Reading a nanobody interface with holo-[acyl-carrier-protein] synthase

An arginine projects from a helix of holo-[acyl-carrier-protein] synthase, the target here, at a site that mixes charged side chains with aromatic and aliphatic ones. The binder is a nanobody, and all three of its binding loops, CDR1 to CDR3, start out touching that arginine.

Target sequence: MILGLGTDIVENKRIARIFKRHGRHFLERIFTEEEIEYCLSHQDPVPYLAARFAVKEAAVKALNIRERIGLLYRDIEVAGRVYGKKKLRLNGRAGDIAENLGVKHHHLSLTHSDDLSVAVVIFES

Starting nanobody: QLQLVESGGGLVQAGGSMRLSCAASRNVGGMDVGWHRQAPGKQRELVAKILVRGTDYADSVKGRFTISRDNTKNTVYLQMNSLKVEDTAVYYCAAFDYFRDTTYWGQGTQVTVSS

In silico complex, binder last:
Amino acid sequence: MILGLGTDIVENKRIARIFKRHGRHFLERIFTEEEIEYCLSHQDPVPYLAARFAVKEAAVKALNIRERIGLLYRDIEVAGRVYGKKKLRLNGRAGDIAENLGVKHHHLSLTHSDDLSVAVVIFES
Amino acid sequence: QLQLVESGGGLVQAGGSMRLSCAASRNVGGMDVGWHRQAPGKQRELVAKILVRGTDYADSVKGRFTISRDNTKNTVYLQMNSLKVEDTAVYYCAAFDYFRDTTYWGQGTQVTVSS
């Protein structure tokens, strides 16, 4: 049974602007070290960062999290390496909410163009 | 939804010390929190900010001002030492949400440094 669905679109230039303004501090606030390492391994990391940013927002929507103040976006992680299927990992508050909702399975799709990054997240019982 | 309330401002003599407090109505642990100031006729400028790793200070206040936080009280502090007349300004508490690209501001507290 589908317990939640979320989607999000992120402009890559928004991420580029925030990253230019705040540098690694932005990265450390939003992304895990594994996510940072993966994204920075690319010649242009911005679309990869933006896609993961979109995943985190899509997951928040799929969990129906209304109170976002104090939410740690690092707790919603895109895991997986170059050749593997991308996985969603939930920790901390986001993980607790998913467990309380009865989430047993999660599905993730993400993509990007030059300008936009898109993510879809589905949680199932 | 997030409210920030500054306190501790007032009049102080040059060379003196003052501590500002900012009470947040909610947990701001996922945000960069800090202090800005605006002197008469000038643009608002960053004073100090707490990051995931470390702190960032304006050059004009390094060595004199110290920012800290008490997570148990949702409170951010600015300890201001060796105050100068040039430090006279309205001081604003701020919390920045990178995910929303949004800054939440307090209403400000006046700090006046007399010679």
């Amino acid at each position: 049974m589908i317990l939640g669905l979320g989607t999000d679109i992120v402009e890559n230039k928004r991420i580029a602007r925030i990253f230019k303004r705040h540098g690694r501090h932005f990265l450390e606030r939003i992304f895990t070290e594994e996510e940072i390492e993966y994204c920075l391994s690319h010649q242009d990391p911005v679309p990869y960062l933006a896609a993961r940013f979109a995943v985190k927002e899509a997951a928040v929507k799929a969990l129906n999290i209304r109170e976002r103040i104090g939410l740690l976006y690092r707790d919603i992680e895109v895991a997986g390496r170059v050749y593997g299927k991308k996985k969603l990992r939930l920790n901390g508050r986001a993980g607790d909410i998913a467990e309380n909702l009865g989430v047993k399975h999660h599905h993730l799709s993400l993509t990007h163009s030059d300008d936009l990054s898109v993510a879809v997240v589905i949680f199932e019982s | 939804q997030l409210q920030l309330v500054e306190s501790g401002g007032g009049l102080v003599q040059a060379g003196g010390s003052m501590r500002l407090s900012c009470a947040a109505s909610r947990n701001v642990g996922g945000m960069d929190v800090g202090w800005h100031r605006q002197a008469p006729g000038k643009q608002r400028e960053l004073v100090a900010k707490i990051l995931v790793r470390g702190t960032d200070y304006a050059d004009s206040v390094k060595g004199r001002f110290t920012i800290s936080r008490d997570n148990t009280k949702n409170t951010v502090y600015l300890q201001m030492n060796s105050l100068k007349v040039e430090d006279t300004a309205v001081y604003y508490c701020a919390a920045f949400d990178y995910f929303r690209d949004t800054t939440y501001w307090g209403q400000g507290t006046q700090v006046t440094v007399s010679s």

Nothing here is measured in a laboratory: the structures are computed, and each effect is judged from the predicted interface. Residues are numbered sequentially along each chain, not by an antibody scheme. Every mutant is made from, and compared with, the best nanobody so far, called the incumbent.

1. What happens with F96N and D101R together in CDR3? The binder's Phe96 rests against target His22, while its Asp101 touches target Ile18 and forms a salt bridge with Arg21. Result: predicted affinity is far lower, and no reliable binding arrangement emerges. Losing the ring or placing a positive charge beside target Arg21 could each be responsible.

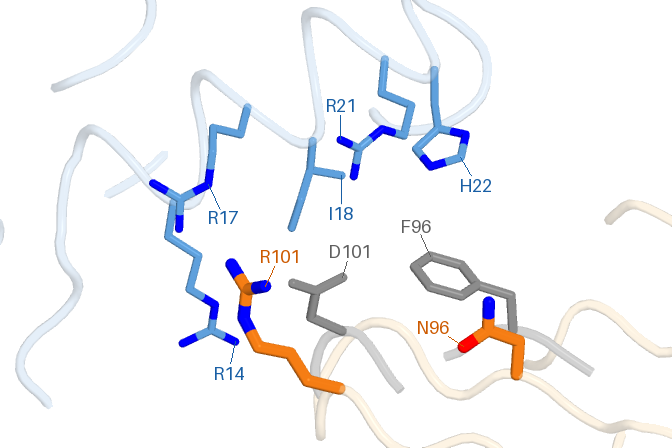
F96N and D101R are shown near target Arg14, Arg17, Ile18, Arg21 and His22, with old side chains gray, new ones orange and target residues blue. Throughout, dashed lines are the polar contacts of just the one model drawn; a bond that most other predictions lack is treated as absent in the text.

2. How does Y98I fare? Tyr98, in CDR3, lies among target Ile18, His22, Phe26, Arg29 and Ile30. Result: the mutation is predicted to be very damaging, and the nanobody cannot be placed with confidence. A short, branched side chain probably cannot span the surface that the flat ring covers.

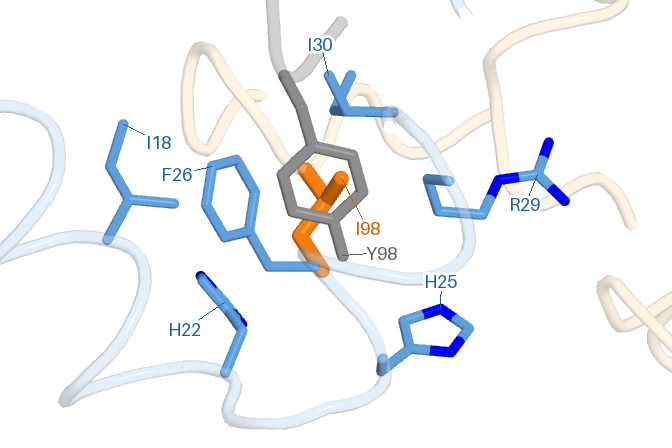
Y98I is shown among target Ile18, His22, His25, Phe26, Arg29 and Ile30.

3. What about F99L, next door? The binder's Phe99 makes a backbone hydrogen bond to target Arg14 and leans on Phe53, Lys56, Glu57 and Tyr73. Result: predicted affinity is higher, and this mutant becomes the incumbent. Leu99 sits against target Phe26, Ile30, Phe53 and Tyr73. Leucine may fit this hydrophobic patch well enough to outweigh a lost salt bridge between binder Arg100 and target Glu57.

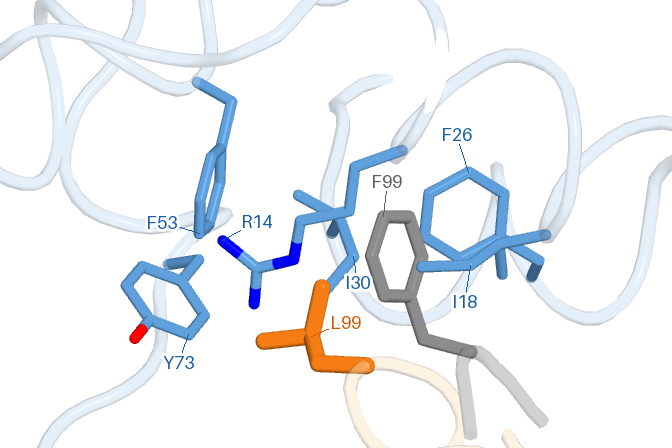
F99L is shown near target Phe26, Ile30, Phe53 and Tyr73, with the earlier binder laid onto the new pose.

4. What does M31Q do in CDR1? The binder's Met31 makes a backbone hydrogen bond to target Arg29. Result: it is predicted to be very harmful. Gln31 only grazes that arginine, and binder Asn27 loses its hydrogen bonds to the backbone of target Arg68 and Gly70. A more polar side chain here may unsettle the loop.

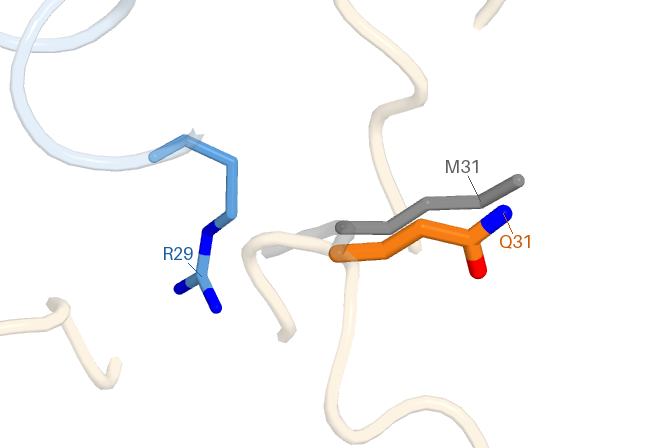
M31Q is shown beside target Arg29.

5. What follows from D32R? Asp32, in CDR1, forms a salt bridge with target Arg29. Result: predicted affinity is much lower, with no trustworthy model of the complex. The likely cause is that an attraction gives way to repulsion between two arginines.

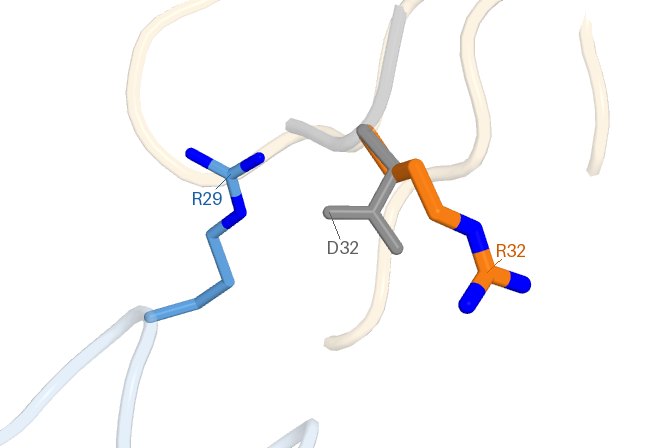
D32R is shown beside target Arg29, with the mutant laid onto the incumbent's pose.

6. And if D32Y is paired with L51D? The binder's Asp32 pairs with target Arg29, which Leu51 of CDR2 only brushes. Result: the pair is predicted to be severely damaging, leaving the binding arrangement uncertain. Loss of the salt bridge is a plausible cause, though the new aspartate could also contribute.

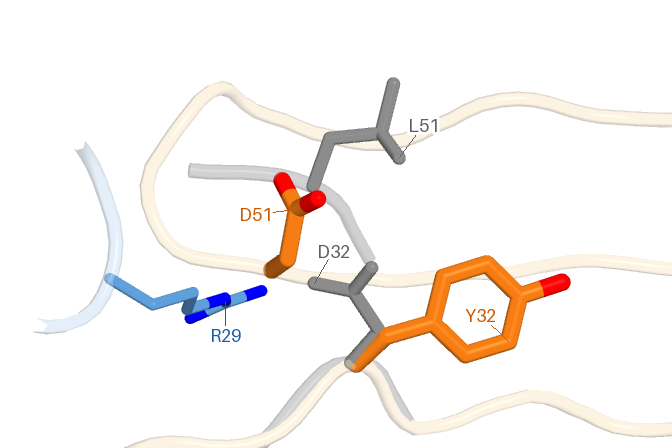
D32Y and L51D are shown near target Arg29, with the mutant laid onto the incumbent's pose.

7. How do M31Y and R53K perform together? The binder's Met31 has its backbone bond to target Arg29, and Arg53 of CDR2 forms a salt bridge with target Glu33. Result: they are predicted to be advantageous, and both enter the incumbent. The two bonds persist, while Tyr31 adds contact with target Ile69 and Lys53 with target Glu28. Binder Arg26 also gains a salt bridge with target Glu67. These additions may explain the gain, but this mutant cannot assign it to either mutation.

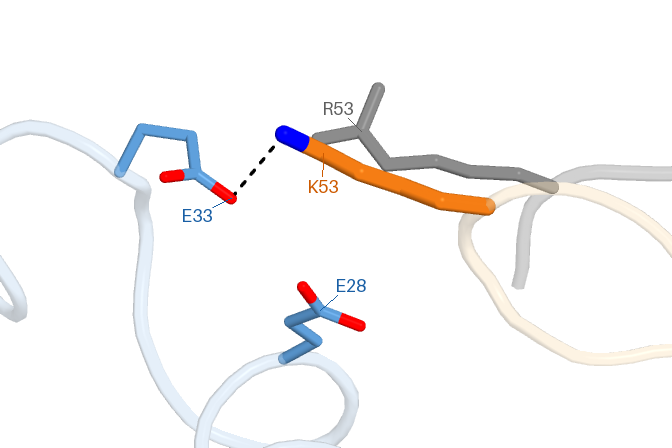
R53K is shown with target Glu28 and Glu33.

8. What comes of combining G30E, Y31L and Y98W? The binder's Gly30 skims target Arg29 and the loop from Gly70 to Leu72. Its Tyr31 touches target Arg29 and Ile69, and its Tyr98 lies against target His22, His25, Phe26 and Arg29. Result: predicted affinity is far lower, and no convincing complex forms. Tryptophan may be too bulky, but any of the three could be at fault.

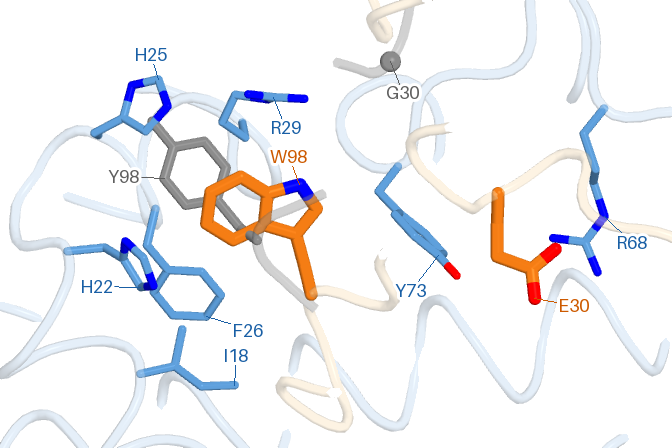
Y98W and G30E are shown with target His22, His25, Phe26, Arg29, Arg68 and Tyr73.

9. What does Y98F do alone? It removes just the hydroxyl from binder Tyr98, which meets target His22, His25, Phe26 and Arg29. Result: even this is predicted to be very harmful, and the nanobody's position becomes unclear. Since isoleucine also fares badly, the hydroxyl seems important, although the modelled contacts show no hydrogen bond to explain why.

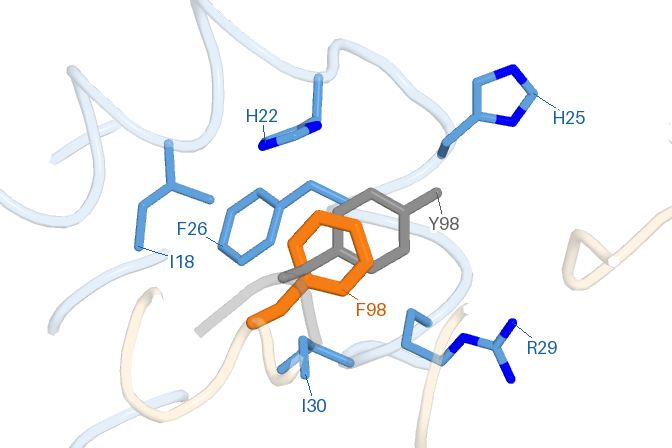
Y98F is shown among target Ile18, His22, His25, Phe26, Arg29 and Ile30.

10. How does the interface respond to Y31D? The binder's Tyr31 has a backbone bond to target Arg29 and rests on Ile69. Result: predicted affinity is much lower, with no dependable placement. Aspartate might seem a natural partner for the arginine but, like glutamine, it probably lacks the nonpolar bulk this position prefers.

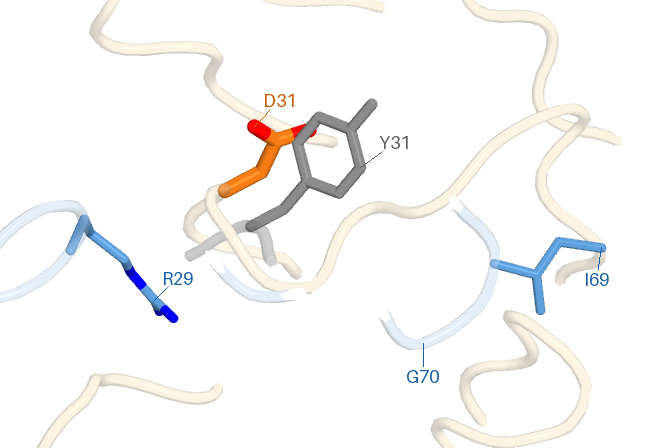
Y31D is shown with target Arg29, Ile69 and Gly70.

11. What if Y31D comes with K53H? The binder's Tyr31 touches target Arg29 and Ile69, while its Lys53 lies along target Glu28 and pairs with Glu33. Result: the combination is predicted to be highly damaging, and the complex is unresolved. Y31D alone does comparable harm, so little can be learned about histidine.

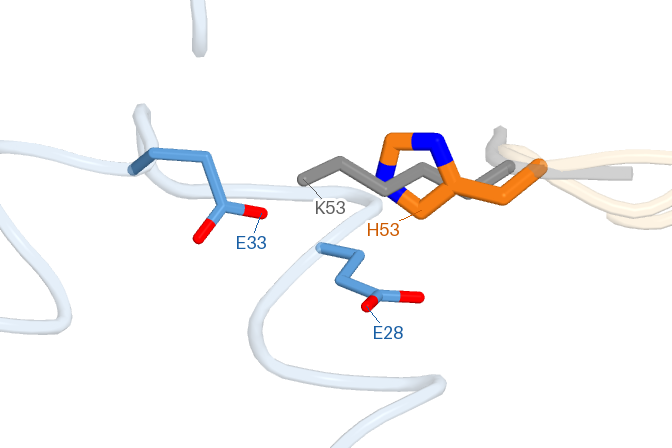
K53H is shown with target Glu28 and Glu33.

12. What is the effect of V52A in CDR2? The binder's Val52 presses against target Glu28, Arg29 and Arg74. Result: the mutation is predicted to be helpful and is carried forward. Ala52 still touches target Glu28 and Arg29 but no longer reaches Arg74, suggesting that a smaller side chain relieves crowding.

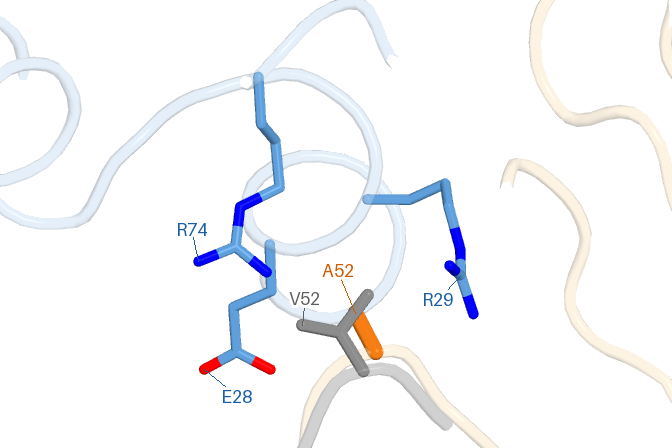
V52A is shown with target Glu28, Arg29 and Arg74.

13. How about A52K at the same spot? The incumbent's Ala52 sits against target Glu28 and Arg29. Result: predicted affinity is far lower. Lys52 keeps those contacts but brings its positive charge close to target Arg74. Repulsion and bulk probably outweigh a new salt bridge between binder Lys53 and target Glu28.

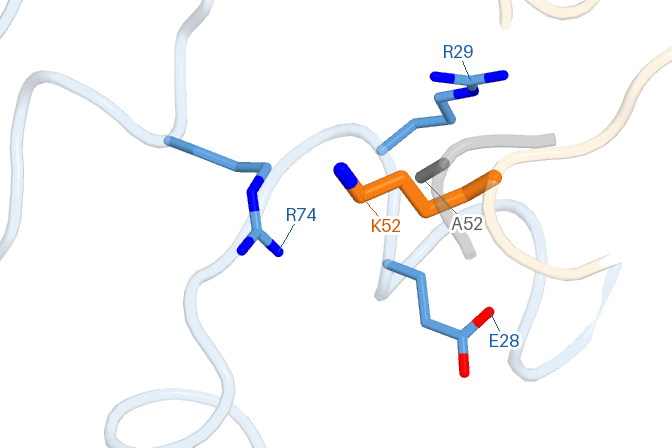
A52K is shown with target Glu28, Arg29 and Arg74.

14. What do G30D, D32S and L99Y do together? The binder's Gly30 lightly meets target Arg29 and Gly70 to Leu72, and its Asp32 pairs with that arginine. Its Leu99 has a backbone bond to target Arg14 and nestles against Ile30, Phe53 and Tyr73. Result: the set is predicted to be very harmful, giving no credible binding arrangement. Removing Asp32 is again a suspect, though the effects cannot be separated.

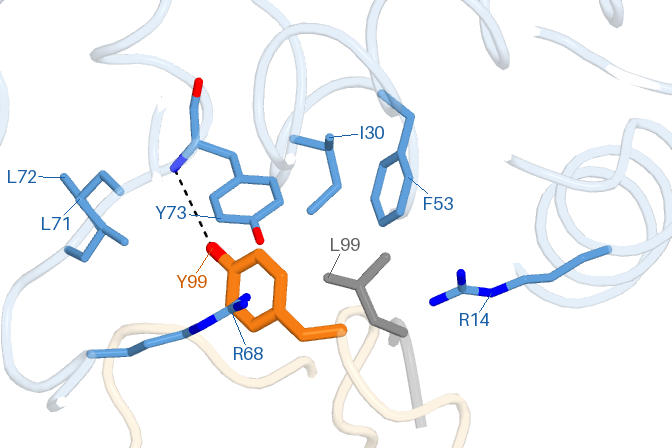
L99Y is shown with target residues including Arg14, Ile30, Phe53 and Tyr73.

15. Where do L51D, F96L and L99F lead? The binder's Leu51 now touches target His25, its Phe96 target His22, and its Leu99 target Arg14, Ile30, Phe53 and Tyr73. Result: predicted affinity is much lower, and the nanobody finds no clear position. L99F reverses an earlier gain, but the starting design docks with phenylalanine there, so the other mutations probably contribute.

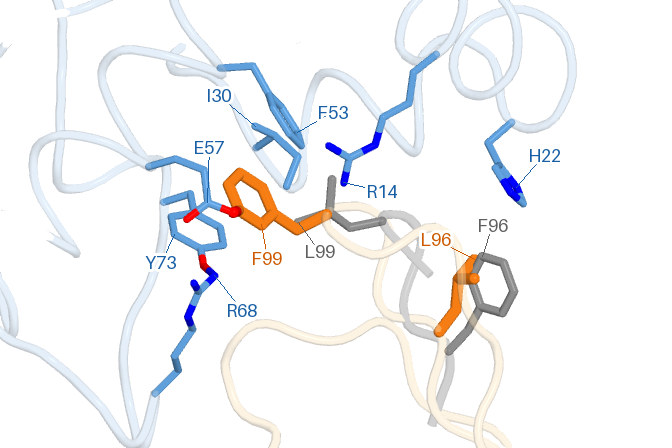
L99F and F96L are shown with target Arg14, His22, Ile30, Phe53 and Tyr73.

16. What happens when Y31M restores methionine? The binder's Tyr31 has its backbone bond to target Arg29 and now touches both Ile69 and Gly70. Result: the mutation is predicted to be tolerated, with about the same affinity, and the incumbent stays. Met31 keeps the bond but loses the packing, while binder Asn27 regains hydrogen bonds to the backbone of target Arg68 and Gly70. Gains and losses appear to cancel.

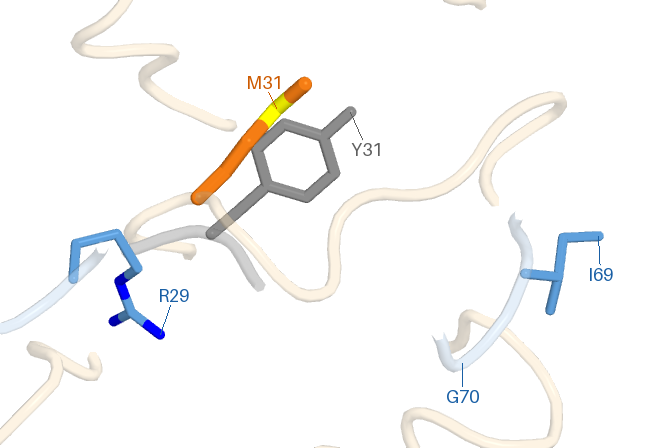
Y31M is shown with target Arg29, Ile69 and Gly70.

17. How does G29Y fare in CDR1? The binder's Gly29 makes a backbone hydrogen bond to the target's Arg29. Result: predicted affinity is lower. Tyr29 keeps the bond and adds contact with target Leu72, so the contacts do not explain the decline. Perhaps the loop benefits from glycine's flexibility.

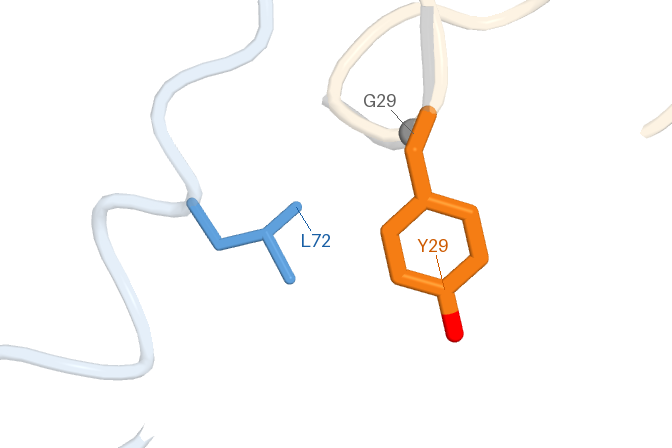
G29Y is shown beside target Leu72.

18. What do G30Y, Y31M and D101E produce? The binder's Gly30 grazes target Arg29 and Gly70 to Leu72, its Tyr31 meets target Arg29, Ile69 and Gly70, and its Asp101 pairs with target Arg21. Result: the trio is predicted to be advantageous, and the mutant becomes the incumbent. Tyr30 rests on target Tyr73, and Met31 keeps the backbone bond. Glu101 forms salt bridges with target Arg17 and Arg21, touches Ile18 and hydrogen-bonds to His22. Since Y31M alone is neutral, the gain probably comes from the added ring, the longer acid, or both.

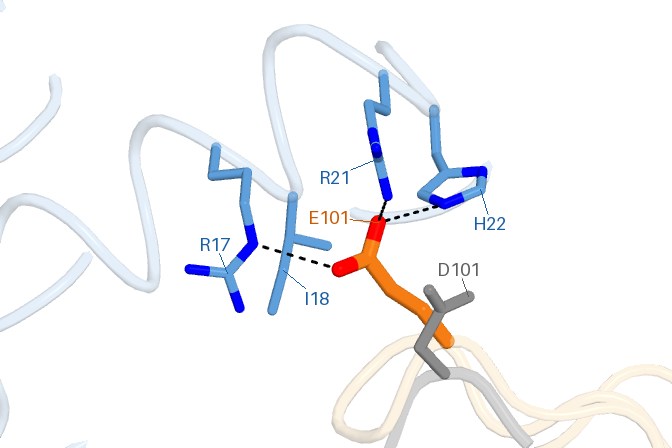
D101E is shown with target Arg17, Ile18, Arg21 and His22.

That mutant is the best design overall. It differs from the start by G30Y, V52A, R53K, F99L and D101E, its interface is modelled with confidence, and its predicted affinity is far higher.

Final nanobody: QLQLVESGGGLVQAGGSMRLSCAASRNVGYMDVGWHRQAPGKQRELVAKILAKGTDYADSVKGRFTISRDNTKNTVYLQMNSLKVEDTAVYYCAAFDYLRETTYWGQGTQVTVSS

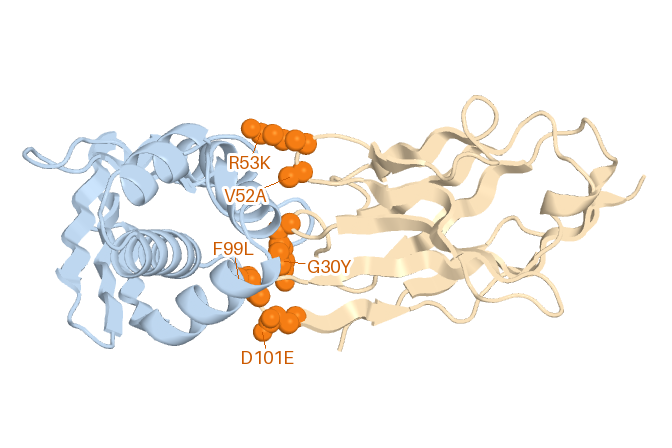
The whole final complex is shown with the target pale blue, the binder pale orange and the side chains that differ from the start as orange spheres.

The predictions favor a binder that surrounds target Arg29, with a salt bridge from binder Asp32 and backbone hydrogen bonds from CDR1 and CDR2. In CDR3, they favor tyrosine at 98 against target His22, His25 and Phe26, and leucine at 99 against target Ile30, Phe53 and Tyr73. Elsewhere in the binder they prefer glycine at 29, methionine or tyrosine at 31, and a small side chain at 52. Binder Tyr30, Lys53, Phe96 and Glu101 also suit the modelled interface, though none is tested alone.

The predictions argue against placing positive charge at binder position 32 or 52, where it faces a target arginine. They also disfavor glutamine or aspartate at 31, and replacing binder Tyr98 even with phenylalanine.